Interviewer: An alanine on one strand of our target, the small ribosomal subunit protein uS11, offers a binder both a small packing surface and a backbone hydrogen bond. Facing it is a helical minibinder of 71 residues.

The target sequence is MAEATTTATTTTRKKKSKRSVPTGQMHILSTFNNTIITFTDHKGGALAAASAGVCGFRGSKKGTAYAAQVAAEKAGQTVKQMYGMTKVEVFVKGTGLGRDAAVRALQNLDIHVDAIKDVTGLPYGGVRPRKAKRN

The starting binder is SPEEEAEEEERQMRDSHRHFQGNVAEIRRELKEAEAAGEDVEDNKEMLRALEARAARAKRYYEREIAKVRQ

Predicted starting complex, target first:
Amino acid sequence: MAEATTTATTTTRKKKSKRSVPTGQMHILSTFNNTIITFTDHKGGALAAASAGVCGFRGSKKGTAYAAQVAAEKAGQTVKQMYGMTKVEVFVKGTGLGRDAAVRALQNLDIHVDAIKDVTGLPYGGVRPRKAKRN
Amino acid sequence: SPEEEAEEEERQMRDSHRHFQGNVAEIRRELKEAEAAGEDVEDNKEMLRALEARAARAKRYYEREIAKVRQ
Repeated sequence: MAEATTTATTTTRKKKSKRSVPTGQMHILSTFNNTIITFTDHKGGALAAASAGVCGFRGSKKGTAYAAQVAAEKAGQTVKQMYGMTKVEVFVKGTGLGRDAAVRALQNLDIHVDAIKDVTGLPYGGVRPRKAKRN
Repeated sequence: SPEEEAEEEERQMRDSHRHFQGNVAEIRRELKEAEAAGEDVEDNKEMLRALEARAARAKRYYEREIAKVRQ
């Protein structure tokens, strides 16, 4: 039994928000025992968030690079679907384990990475310039 | 019209914020479960407070900008 006319009006209602955020930011906050991913627009307005814990990871595994990848994919899928995000700047704070994971998650979602900035050492959520490149 | 676009933008921002608040609630619930299981969650709680503060600040910024367009 096939629905000839219904190709999934399913996603149309979400897109009717008409909010388009093609370029934004991904913030990766990692500690020894968790990772929290937040996607924002360019002004820092939050659009979606996920943590390694809500993705099912426990204990110290929540601080791993793989857990960060899964969390980034979960939140990233949302911003791709709801806001049409295609390009981000990435801000990494913590152990540094999330950089490769963030790139892999974004590659899997076809979201272009504009730049990656390591903000480890900042006491609050602000961005502070450091050597942005490896080396 | 500018007024109609401002009203639509305000609705869109409200919907985005509500969705984000749902994400935060899920994270907060998981942190409570982790704490009850004996995990050290203090750094994670601080991280959650920081991201909420950023979101609140941005929301105020957008509310001011939308108000300017209406007038």

How do they meet?

Designer: Binder helix 1 lies across that alanine, target Ala49, while helix 2 covers the neighboring strands. Every structure and binding effect here comes from computation, and none from an experiment.

Interviewer: What happens with binder Met13 to Leu? The methionine, in helix 1, only grazes target Arg19.

Designer: The modelled interaction gets much weaker, so the start remains the parent, the design each mutant is built on and compared with. Leucine still grazes Arg19, but the binder shifts and loses packing against target Arg19, Thr78 and Asn34 through other residues. The local contact doesn't explain so large an effect.

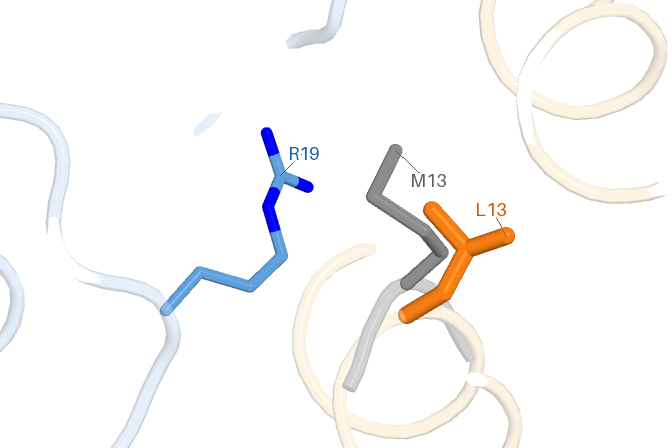
Binder Met13 to Leu beside target Arg19, with the old side chain gray, the new one orange and target residues blue. Each close-up shows one of several predicted models, with close polar atoms joined by dashes; the text counts only contacts that most of the models share.

Interviewer: And binder Glu30 to Arg with Leu51 to Thr? Glu30, in helix 1, rests on target Gly53 and forms a salt bridge with Lys62. Leu51, in helix 2, brushes target Ile36 and Thr38.

Designer: The calculation strongly disfavors this mutant and finds no reliable placement for it. Arginine would put a positive charge near the target's lysine, and threonine offers less nonpolar surface than leucine. Either could be responsible.

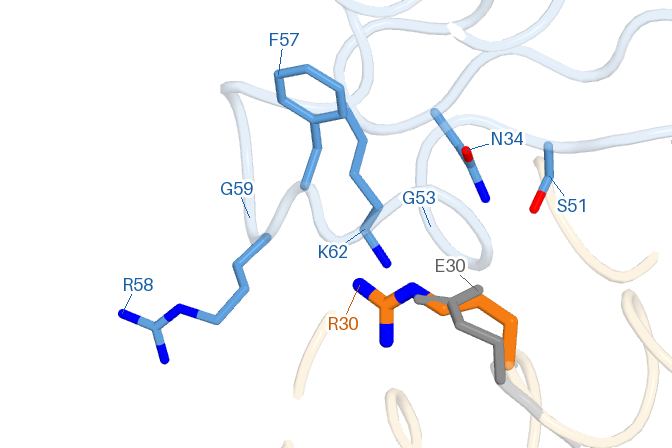
Binder Glu30 to Arg, overlaid on the parent's pose, near target Ser51, Gly53 and Lys62.

Interviewer: What about binder Glu39 to Asp with Leu51 to Ser? From the loop, Glu39 reaches target Lys62 and the backbone of Gly59.

Designer: The predicted interaction is far weaker. Asp39 holds no steady contact, Ser51 only skims target Leu29, and the binder moves, losing hydrogen bonds to target Tyr83 and Ala49. The shorter acid may fall short of its partners, though the lost leucine could matter too.

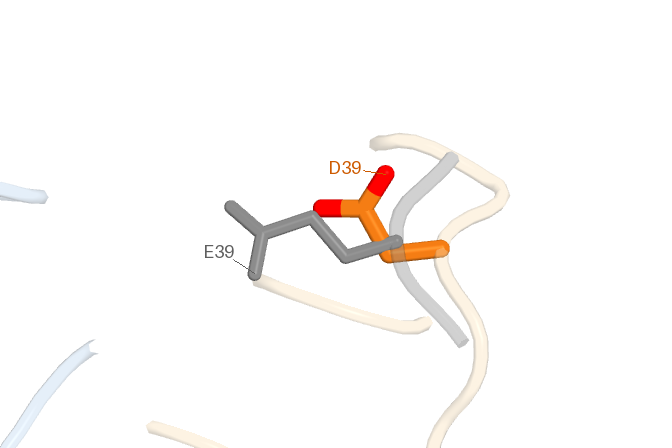
Binder Glu39 to Asp, with the parent overlaid on the new pose and no target residue close enough to draw.

Interviewer: In binder helix 2, Arg54 lies against target His27, while Tyr62 hydrogen-bonds to target Asp41 and packs against it and Lys43. How does Arg54 to Ser with Tyr62 to Lys fare?

Designer: It is heavily disfavored by the calculation, with no dependable bound structure. Serine probably cannot reach the histidine, and lysine replaces an aromatic ring with a charge near target Lys43. Their effects can't be separated.

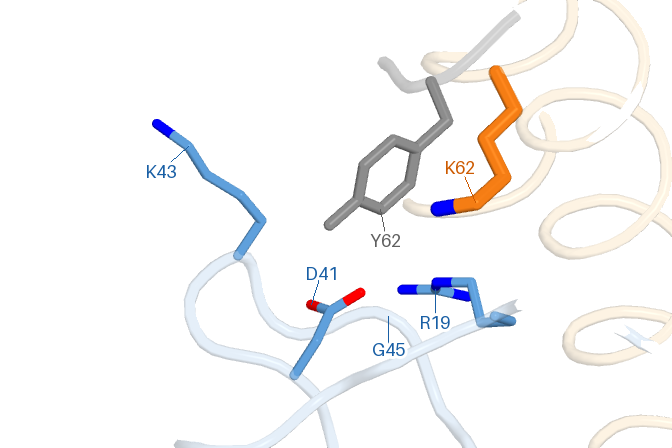
Binder Tyr62 to Lys, overlaid on the parent's pose, near target Arg19, Asp41 and Lys43.

Interviewer: Take binder His19 to Met alone. This helix 1 histidine sits against target Ala48, Thr78 and Met82.

Designer: The modelled interaction weakens sharply, and the binder's position becomes uncertain. Methionine looks reasonable for a mostly nonpolar patch, so the histidine's compact shape or polar ring may matter more than hydrophobicity.

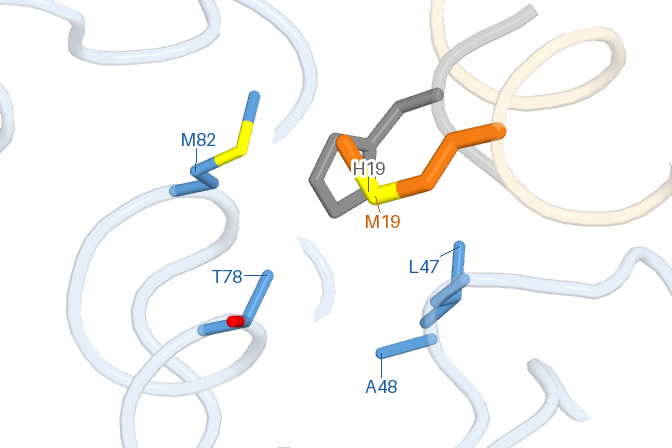
Binder His19 to Met with target Leu47, Ala48, Thr78 and Met82.

Interviewer: What of binder Ser16 to Phe with Glu39 to Lys? The serine hydrogen-bonds to target Tyr83, and the glutamate pairs with target Lys62.

Designer: This mutant is also strongly disfavored, and the calculation settles on no trustworthy pose. Phenylalanine cannot make the serine's hydrogen bond and may crowd helix 1 off the surface, while lysine would turn an attractive charge pair into a repulsive one.

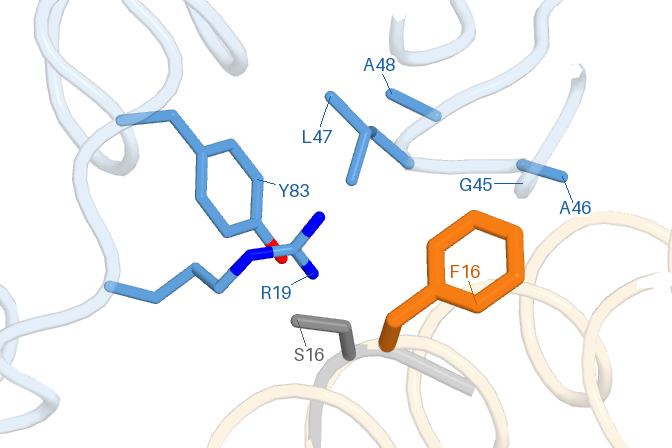
Binder Ser16 to Phe, overlaid on the parent's pose, near target Arg19, Leu47 and Tyr83.

Interviewer: And binder Glu8 to Ala with Leu51 to Arg? Glu8, early in helix 1, lightly touches target Lys16, Ser17 and Lys18, as Leu51 does target Ile36 and Thr38.

Designer: Predicted binding is much weaker, again without a clear placement. Arginine may be hard to accommodate beside the target's nonpolar strand residues. All three polar replacements for binder Leu51 fare badly, but each comes with another substitution, so the evidence is only suggestive.

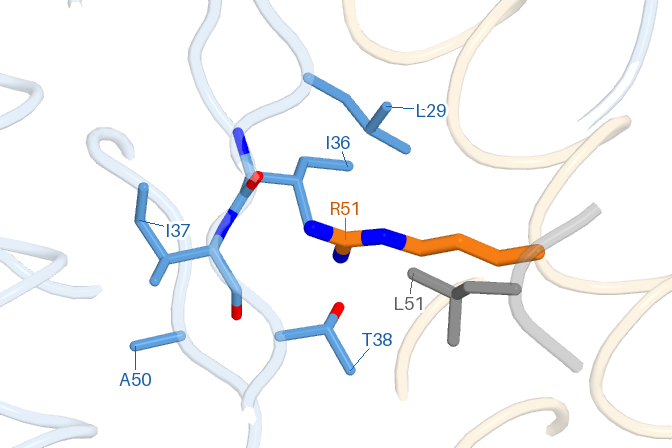
Binder Leu51 to Arg, overlaid on the parent's pose, near target Leu29, Ile36 and Thr38.

Interviewer: Suppose binder Met13 to Leu, beside target Arg19, comes with Asp43 to Glu. That helix 2 aspartate just reaches target Thr31.

Designer: The modelled interaction gets stronger, and this mutant becomes the parent. Glu43 packs against target Thr31 and Tyr124, Leu13 has no steady contact, and binder Ser16 loses its bond to target Tyr83. Since Leu13 alone is disfavored, the glutamate appears to make the difference in this background, perhaps through its longer reach.

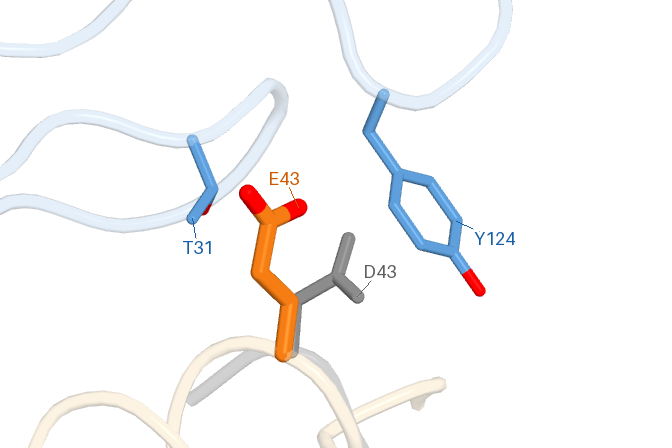
Binder Asp43 to Glu with target Thr31 and Tyr124.

Interviewer: Binder Asn23, in helix 1, touches target Ala49 and hydrogen-bonds to its backbone. What does Asn23 to Gln do?

Designer: The calculation favors it, so Gln23 joins the parent. It keeps the backbone bond and adds packing against target Ala48, plausibly thanks to its extra methylene. The pose also shifts. Binder Ser16 regains target Tyr83, binder Phe20 meets target Leu47, and binder Asp40 bonds to target Asn33, while helix 2 gives up some contacts with target Thr31 and Leu29.

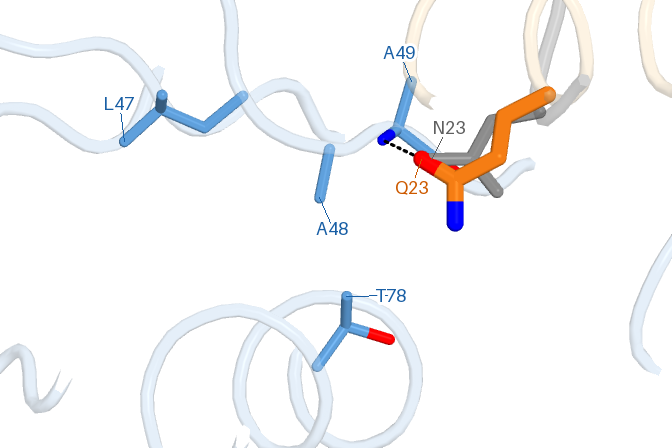
Binder Asn23 to Gln with target Leu47, Ala48, Ala49 and Thr78.

Interviewer: How about binder Phe20 to Leu with Ile27 to Phe, both in helix 1? Phe20 covers target Thr38 and Ala46 through Ala49. Ile27 nestles among target Ile36, Ala49, Ala50, Ser51 and Val54.

Designer: The modelled interaction becomes far weaker, and no convincing complex emerges. Leucine probably covers less of the broad patch under the ring, while phenylalanine may be too bulky for the isoleucine's place. Keeping both positions hydrophobic is not enough.

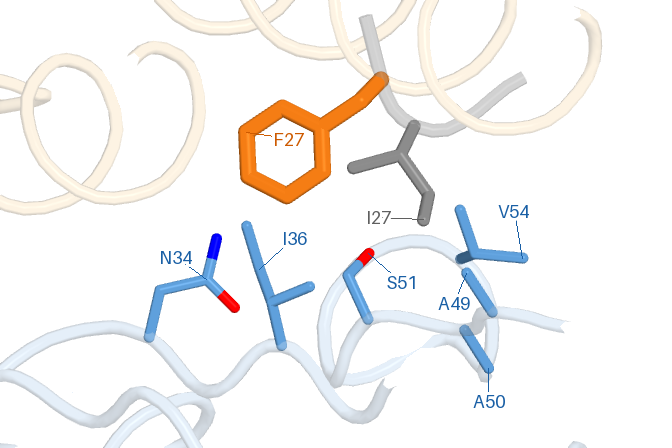
Binder Ile27 to Phe, overlaid on the parent's pose, near target Ile36, Ala49, Ser51 and Val54.

Interviewer: And if binder Phe20 to Leu comes instead with His19 to Phe? In this parent, His19 rests on target Met82.

Designer: That pair is strongly disfavored by the calculation. The binder slides, putting Phe19 on target Ala49, Ala50 and Ser51 and leaving Leu20 with only Ala49. New contacts form earlier in helix 1, but binder Ser16 and Gln23 lose their hydrogen bonds to target Tyr83 and Ala49. Moving the phenyl ring by one position may pull the helix out of register.

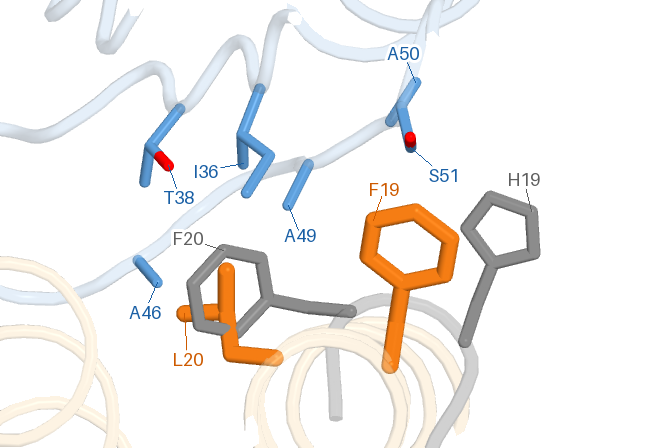
Binder Phe20 to Leu and His19 to Phe, with the parent overlaid on the new pose, near target Ala49, Ala50 and Ser51.

Interviewer: Binder Glu43 now hydrogen-bonds to target Thr31 and Asn33. What follows from Glu43 to Asp, restoring the starting residue?

Designer: The predicted interaction is essentially unchanged, and the parent keeps Glu43. Aspartate bonds to the same two residues and packs against Thr31, while binder Tyr62 gains a bond to target Arg19. With Gln23 present and the pose shifted, either acid seems to reach, so the benefit of length depends on the background.

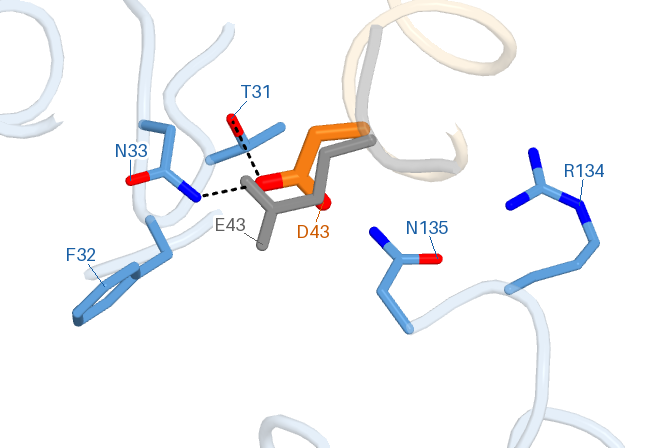
Binder Glu43 to Asp near target Thr31, Phe32 and Asn33.

Interviewer: Consider binder Glu35 to Ile with Asp40 to Ala. Glu35, in helix 1, has no steady target contact, and Asp40, in the loop, hydrogen-bonds to target Asn33.

Designer: The modelled interaction strengthens, and both substitutions enter the parent. Ala40 trades the hydrogen bond for packing against Asn33, Ile35 still has no steady partner, and binder Tyr62 bonds to target Arg19. These contacts don't readily explain the gain. An effect on the binder's own shape is possible, and neither substitution can take the credit alone.

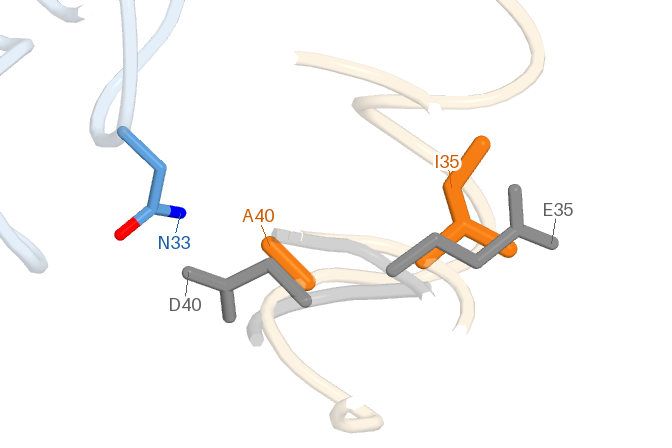
Binder Asp40 to Ala and Glu35 to Ile, with target Asn33.

Interviewer: What about binder Phe20 to Glu with Arg57 to Tyr? Phe20 still covers its alanine-rich patch, and Arg57, in helix 2, grazes target Tyr124.

Designer: The calculation disfavors it by a wide margin. Glu20 touches only target Ala46 and Leu47. Tyr57 bonds to the backbone of target Lys43 and lies against Gly44, but binder Leu13 and Tyr62 lose contacts. A charge on that nonpolar patch is a likely cost, though the tyrosine may contribute.

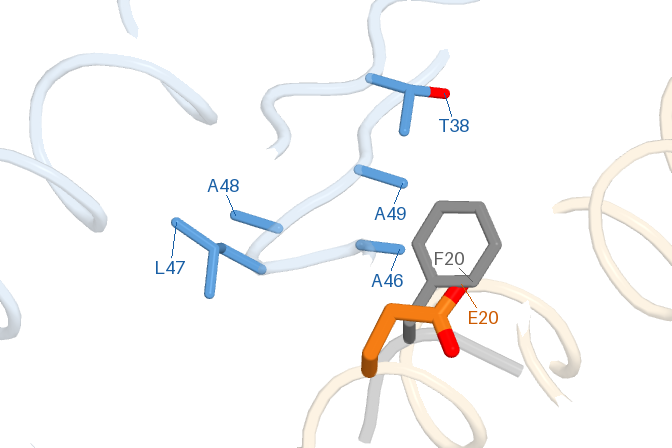
Binder Phe20 to Glu with target Thr38 and Ala46 through Ala49.

Interviewer: And binder Asp15 to Glu with Gln23 to Met? Asp15 makes no lasting contact, while Gln23 lies on target Ala48 and Ala49 and bonds to the latter's backbone.

Designer: The modelled interaction holds about level, so the parent stays. Glu15 also finds no steady partner. Met23 packs against both alanines without the hydrogen bond, and binder Phe20 loses touch with target Ala49. This suggests that reach and packing at position 23 can make up for that bond.

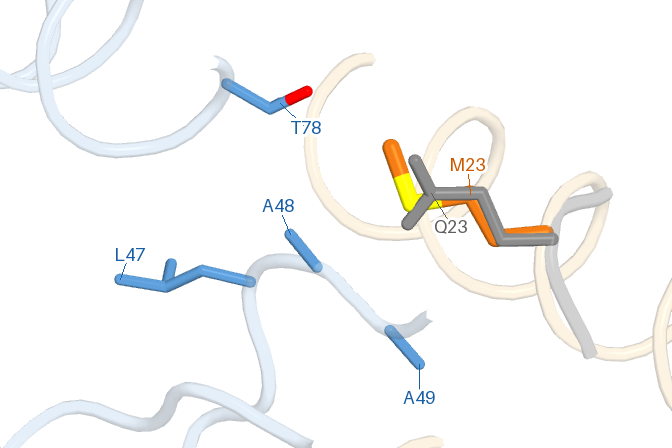
Binder Gln23 to Met with target Leu47, Ala48, Ala49 and Thr78.

Interviewer: How does binder Leu13 to Glu with Ala50 to Leu compare? Leu13 now packs against target Arg19, and the binder's Ala50, in helix 2, brushes target Leu29 and Tyr124.

Designer: The modelled interaction gets weaker, and neither substitution is kept. Glu13 forms a salt bridge with target Arg19, and Leu50 packs against target Leu29. However, binder Tyr61 loses its hydrogen bond to target Asp41, and binder Tyr62 loses those to target Arg19 and Ala46. The losses may outweigh the new contacts.

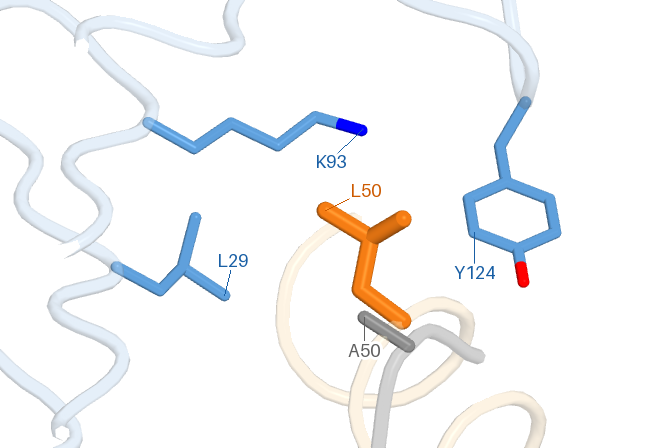
Binder Ala50 to Leu with target Leu29, Lys93 and Tyr124.

Interviewer: Which design comes out best overall?

Designer: The binder carrying Met13 to Leu, Asn23 to Gln, Glu35 to Ile, Asp40 to Ala and Asp43 to Glu. Its modelled interaction is far stronger than the start's, and its interface is predicted with confidence.

Its sequence is SPEEEAEEEERQLRDSHRHFQGQVAEIRRELKEAIAAGEAVEENKEMLRALEARAARAKRYYEREIAKVRQ

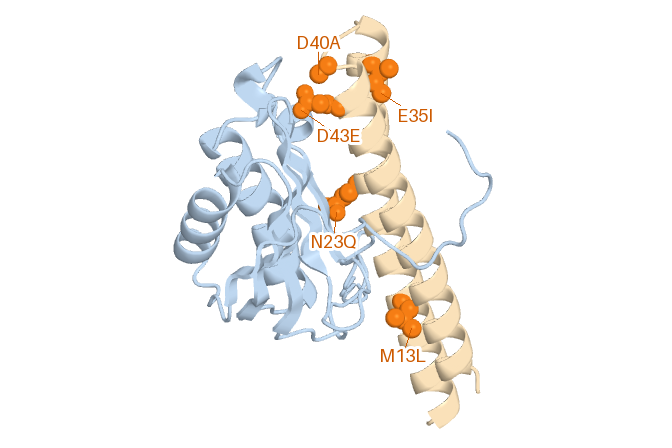
The whole final complex, with the target pale blue, the binder pale orange and side chains that differ from the start as orange spheres.

Interviewer: So what does this target want from a binder?

Designer: The predictions favor a closely fitted helix 1. Binder Phe20 lays a ring over target Ala46 through Ala49, and binder Ile27 sets a branched nonpolar chain between target Ile36 and Val54. Position 23 suits a long, unbranched reach, from glutamine or methionine. Around them, the binder's small Ser16 bonds to target Tyr83, its His19 meets target Met82, and its acidic Glu30 pairs with target Lys62.

On helix 2, either acid at binder position 43 serves target Thr31 and Asn33. Binder Met47 covers target Leu29 and Ile36, binder Arg54 meets target His27 and Tyr124, and binder Tyr61 and Tyr62 add hydrogen bonds.

The predictions disfavor mutants that shrink or charge binder position 20, enlarge 16 or 27, replace His19, shorten the acid at 39, reverse the charge at 30 or 39, or make 51 polar. Most of those warnings rest on paired substitutions, so they apply most firmly to the pairs.